Mutations in a minibinder against a Campylobacter tetratricopeptide repeat protein

The target was a tetratricopeptide repeat protein from an unclassified Campylobacter, possibly a single domain of it.

Target sequence: MRKFIVLLSLGVLVYAQSNFEKAVKKFLFHNSNYAVSLNLYEKSCHDDKVAAACNIAGIILGSMGDQNRADELYKKACDMGDMDACKTVGDMYNEGFGGFEVDYAKARELYDRSCNAQISSACMMLAYHYNGGIGGLKEDHKKAAELYEKACNMDNLQGCLTIAIVYKDGNEEIKRDMKKAAEFYGKACDLGYDEGCVQFRRLSKN

Starting binder: MSPGMRLSARLVRRYKRLVREGRLRPTEESEDALARLVARILTEGAATPEAREAFEEAFEELVERFS

All structures here were computer models, and every effect on binding was predicted by scoring their interfaces, not measured.

The first candidate carried A35T and A47H. Binder A35, in helix 2, had rested against target K25, and A47, in a loop, against target Q118. By the score, the candidate was superior to the start, and it became the incumbent with both mutations. T35 touched target E21, V24 and K25, while H47 reached Q118 and I119. Binder R52 also gained a salt bridge to target D155, although S2 lost its hydrogen bonds to target D84. Larger side chains probably filled space that alanine had left open, but their contributions could not be separated.

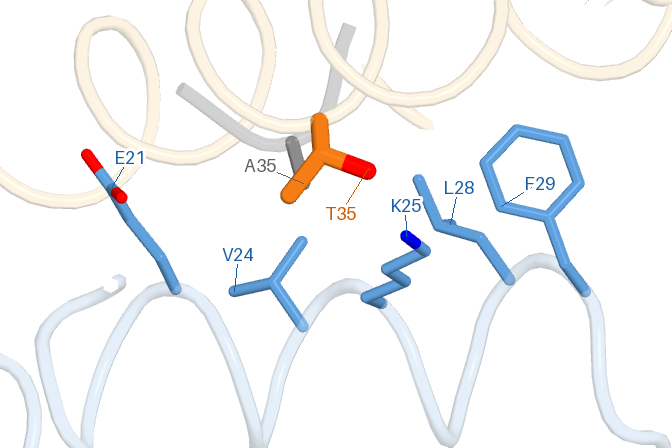
A35T near target E21, V24 and K25, with the old side chain gray, the new one orange and target residues blue. Throughout, dashed lines are the polar contacts of just the one model drawn; the text counts only contacts that most of the models share.

E31Q and R36K came next, both in helix 2. E31 had lain against target F29, and R36 had only grazed target E21. The score was essentially unchanged, so the incumbent stayed. Q31 kept the F29 contact, suggesting that it needed no charge. K36 formed a salt bridge with E21 to no evident benefit, perhaps because exposed charges are already well served by water.

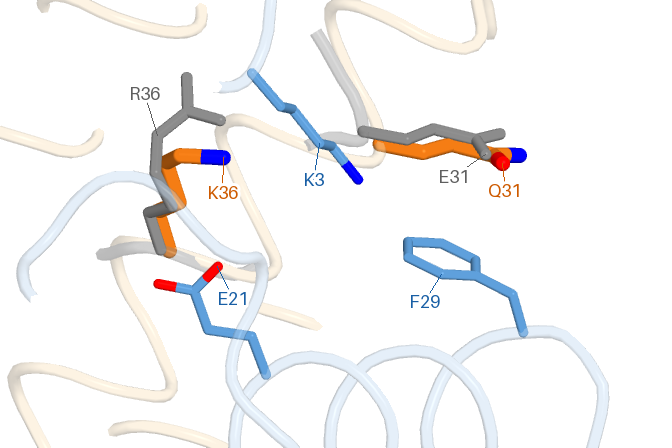
E31Q and R36K with target K3, E21 and F29.

Another candidate combined A39I and L42I in helix 2. Both original residues had touched target F20, and L42 had also met target I56. This pair was inferior by the score. I39 spread across target F20, E21 and V24, but I42 kept only I56. Branching close to the backbone may have spoiled the fit at 42, or the extra bulk at 39 may have crowded the helix.

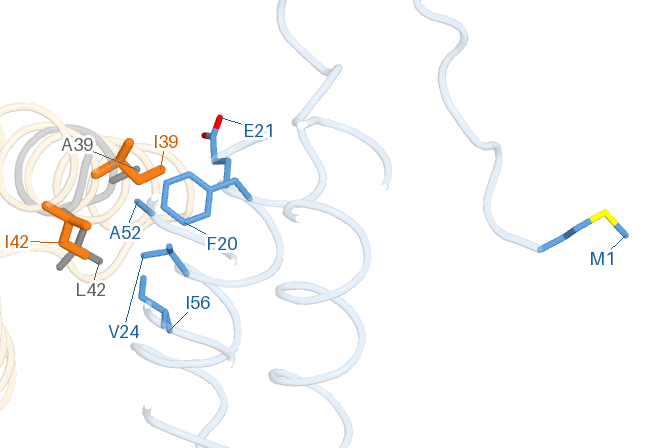
A39I and L42I with target F20, E21, V24 and I56.

A39K and L42A altered the same binder residues facing target F20 and I56. The score placed this candidate far below the incumbent, and the model found no reliable binding arrangement. A long, charged side chain beside F20 and the removal of most of the leucine could each have disrupted this hydrophobic patch.

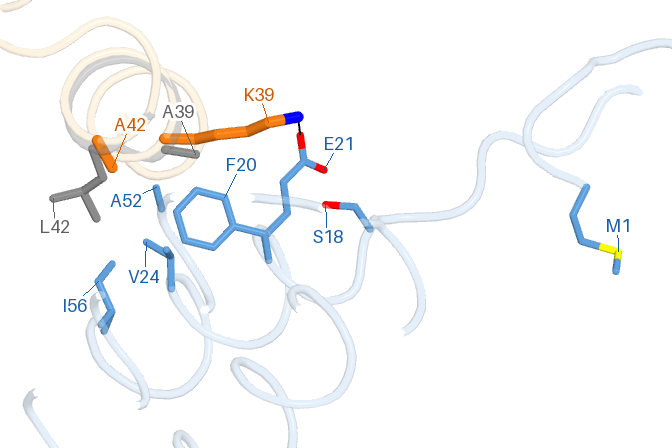
A39K and L42A with target F20, E21, V24 and I56.

E28Y was paired with H47K. Binder E28, in helix 2, had formed a salt bridge with target K25, while H47 had sat against target Q118 and I119. The result was inferior by the score. Y28 found no lasting partner, and binder D32 also lost its bridge to K25. Since K47 retained both of the histidine's neighbors, the lost charge pairing was a possible cause, though lysine may also have fitted less well than a flat ring.

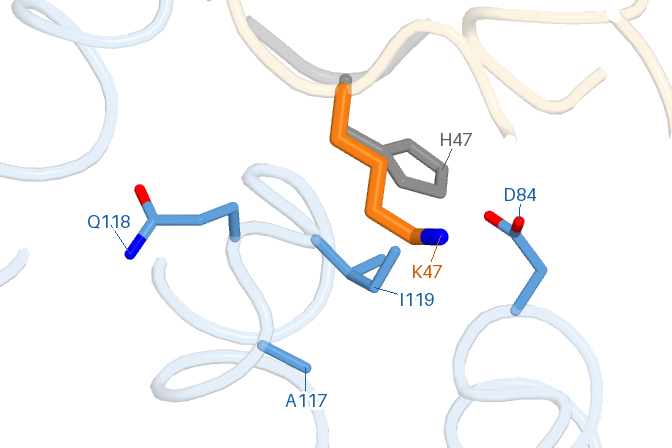
H47K with target D84, Q118 and I119.

The next mutations were E31G, at the contact with target F29, and L42Q, at the contact with target F20 and I56. By the score, they were far inferior to the incumbent. G31 hardly reached F29, while Q42 still touched both of the leucine's partners. Glycine tends to destabilize helices, and a polar amide is costly to bury among hydrophobic residues, so either could have been responsible.

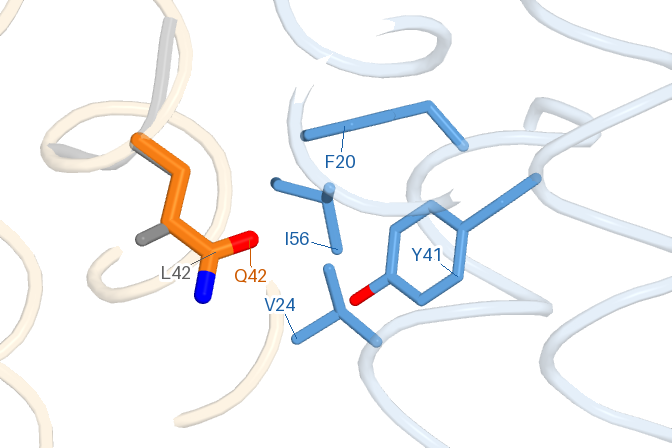
L42Q with target F20, V24, Y41 and I56.

E31M and T35L changed adjacent turns of helix 2, where E31 had met target F29 and T35 had met target E21, V24 and K25. The candidate proved far inferior by the score. Its placement on the target was too uncertain for contacts to explain the result or single out either mutation.

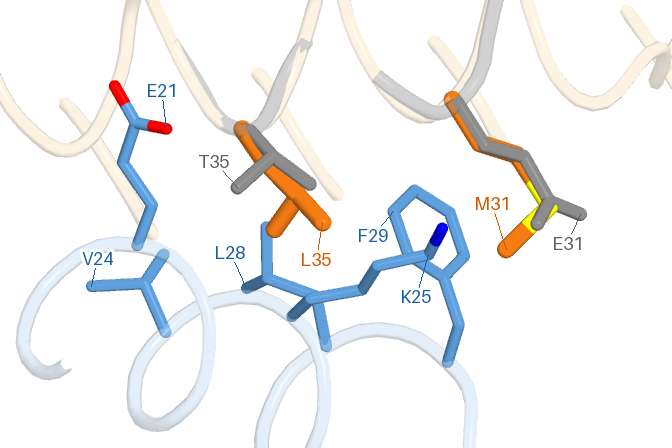
T35L and E31M overlaid on the incumbent's pose, with target E21, V24, K25, L28 and F29.

E31V and L42M returned to the binder residues that had touched target F29 and target F20 and I56, respectively. The incumbent remained superior by the score. M42 kept its partners and added target Y34 and Y41, but V31 left F29 and only brushed target K25 and L28. Binder E28 lost its salt bridge, and V38 lost contact with target L28. Valine, a poor helix former, may have unsettled this stretch, and methionine's wider reach was no assurance of a better fit.

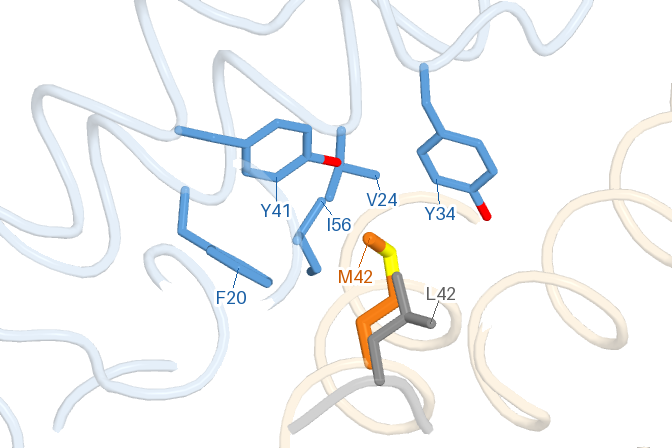
L42M with target F20, V24, Y34, Y41 and I56.

Y15W, in helix 1, was tested with E31D. Both original residues had leaned on target F29. The score was about level, and neither mutation was kept. D31 still touched F29, W15 made no persistent contact, and binder E28 lost its bridge to target K25. Apparently neither the tyrosine's contact nor that salt bridge was essential.

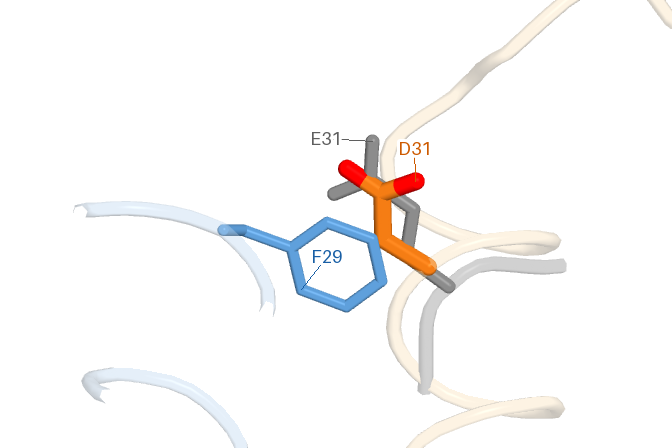
E31D with target F29.

A further candidate held Y15H and A39P, where the binder's tyrosine had touched target F29 and its alanine target F20. It was far inferior by the score and had no dependable docked position. Proline was the likelier cause, since it breaks backbone hydrogen bonding within a helix and the Y15 contact had already seemed dispensable. It was not tested alone, however.

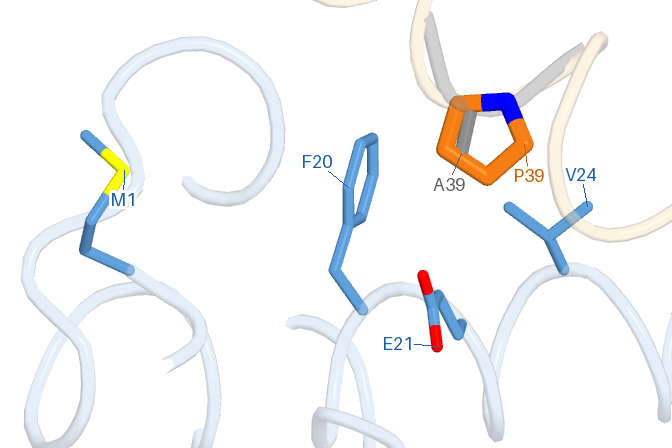
A39P with target F20, E21 and V24.

E28F accompanied P49Y. Binder E28 had paired with target K25, and P49, in helix 3, had lightly touched target N153 and D155. The score rated this candidate inferior. F28 made no consistent contact, and Y49 only skimmed D155. Both rings probably stayed exposed, adding hydrophobic surface with little to pack against.

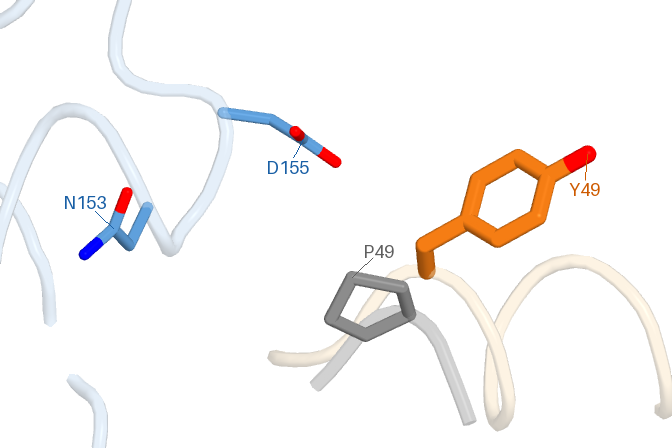
P49Y with target N153 and D155.

K16V and E28M replaced two charged binder residues. K16, in helix 1, had donated a hydrogen bond to the backbone of target L28, and E28 had bridged to target K25. The candidate fell far short of the incumbent by the score, with no convincing bound arrangement. Neither new side chain could make its predecessor's polar interaction. Because the E28 bridge had once disappeared harmlessly, K16V was the stronger suspect, though this remained an inference.

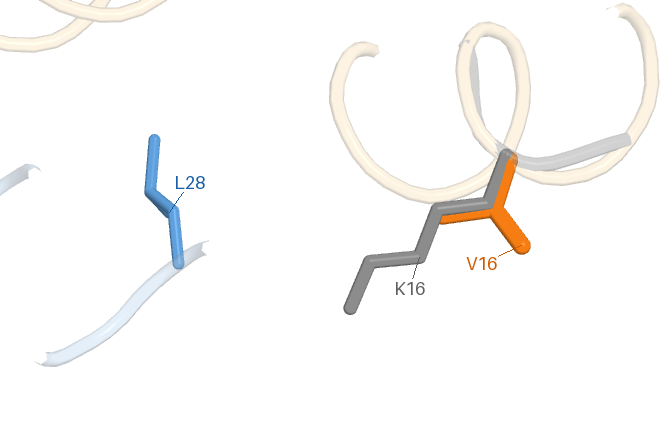
K16V overlaid on the incumbent's pose, with target L28.

E31Q appeared again, now with R40H in helix 2. E31 had touched target F29, whereas R40 had had no regular target partner. The score could scarcely tell this candidate from the incumbent, which stayed. Q31 again preserved the F29 contact, and H40 remained unengaged, consistent with a tolerant position outside the interface.

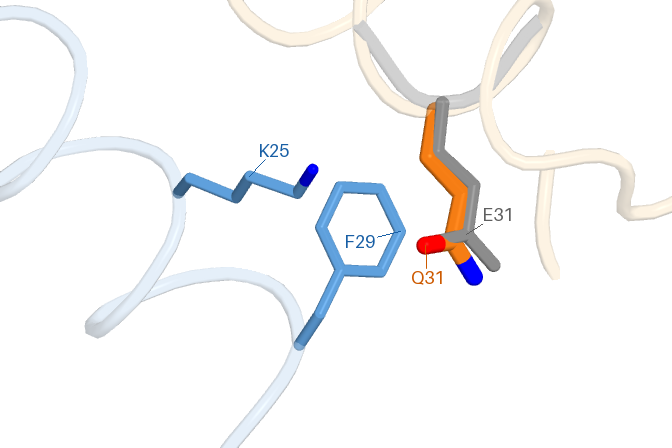
E31Q with target K25 and F29.

T35L was then combined with T43K, also in helix 2. T35 had contacted target E21, V24 and K25, and T43 had contacted target F20. This candidate was superior by the score and became the incumbent, retaining H47. L35 lay against E21 and K25, and K43 against F20, presumably through its hydrocarbon stem. Elsewhere, binder M1 and M5 gained contacts with target Y34, including a backbone hydrogen bond for M5, while E28 and D32 lost their bridges to K25. Both new residues favor helices more than threonine does and may have helped the binder settle differently, but neither was isolated. The earlier setback with T35L now pointed to E31M or to that particular combination.

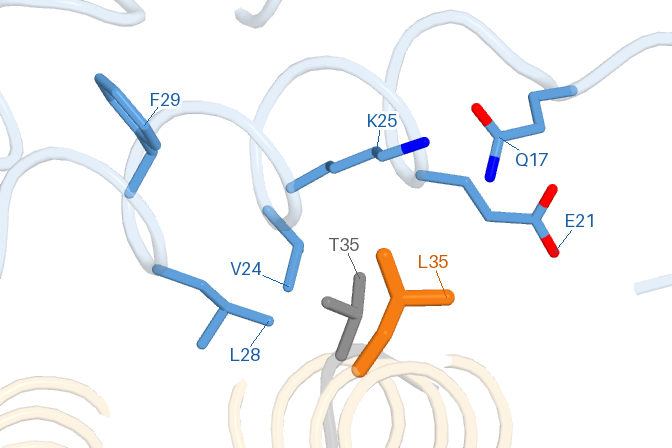
T35L with target E21, V24, K25 and L28.

M5L and H47A were made on this new incumbent. Binder M5, in helix 1, had nestled against target Y34, I56 and I59, with its backbone hydrogen bond to Y34. H47 had by then formed a hydrogen bond to target D84 and packed against D84 and I119. The candidate was far inferior by the score. L5 barely reached I59, and A47 touched only Q118. Binder M1 also lost target Y34, and V38 lost target F27. Branched leucine probably could not follow methionine's path, while alanine could not hydrogen bond to D84.

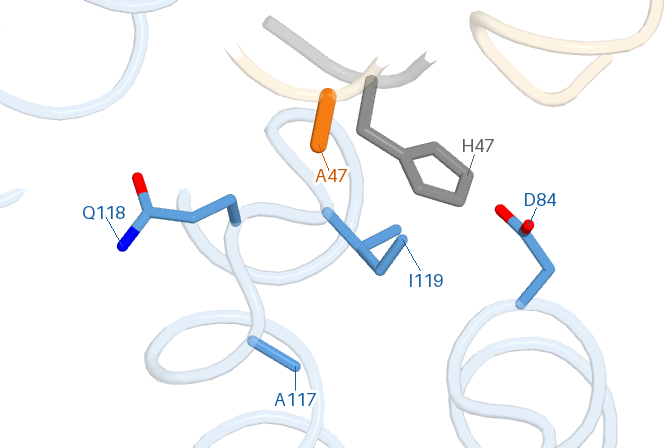
H47A with target D84, Q118 and I119.

M5I and H47N probed the same contacts, binder M5 with target Y34, I56 and I59, and H47 with target D84 and I119. By the score, this pair was also far inferior. I5 merely grazed I59, N47 moved to Q118, and the same M1 and V38 contacts vanished. Although asparagine can form hydrogen bonds, it did not replace histidine at D84. Reach and shape seemed to matter, but the loss could not be divided between the two positions.

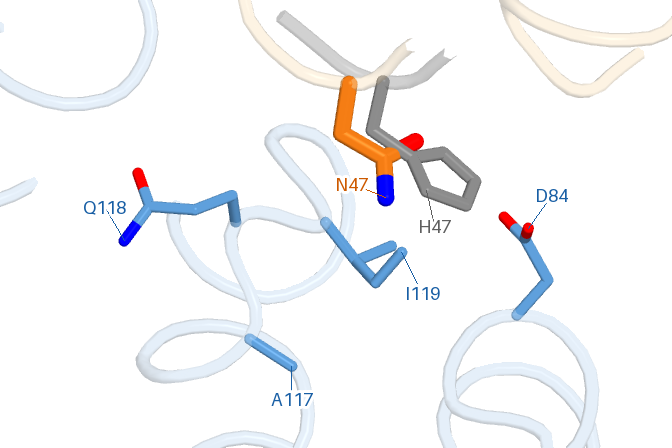
H47N with target D84, Q118 and I119.

The best design overall was the candidate that introduced T35L and T43K. It differed from the start by A35L, T43K and A47H, was far superior by the score, and had a confidently predicted interface.

Final binder: MSPGMRLSARLVRRYKRLVREGRLRPTEESEDALLRLVARILKEGAHTPEAREAFEEAFEELVERFS

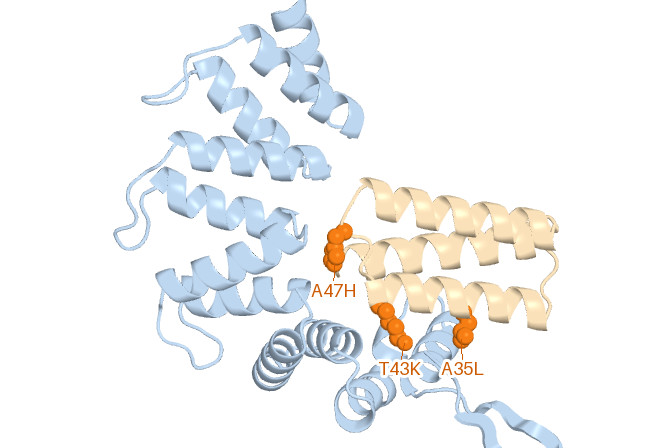
The whole final complex, with the target pale blue, the binder pale orange and the side chains that differ from the start as orange spheres.

The predictions favored hydrophobic coverage of the target's helical face. Binder A39, L42 and K43 surrounded target F20, suggesting a small residue at 39, leucine at 42 and a long side chain at 43. Flexible, unbranched M5 lay against target Y34, I56 and I59, with M1 assisting at Y34. Binder V12 and L34 covered target L28, V38 covered V24 and F27, and L35 lay along E21 and K25. The favored polar contacts ran from binder K16 to the backbone of target L28, from H47 to target D84, and from R52 to target D155 and the backbone of M154. Salt bridges to target E21 and K25 appeared optional.

With the caveat that every mutation was tested in a pair, the predictions argued against bulk, charge or proline at binder position 39, and against replacing M5, K16, L42 or H47 with the residues tried. They also disfavored aromatic or other hydrophobic residues at 28, and glycine, valine or methionine at 31, where glutamate, glutamine and aspartate were all tolerated.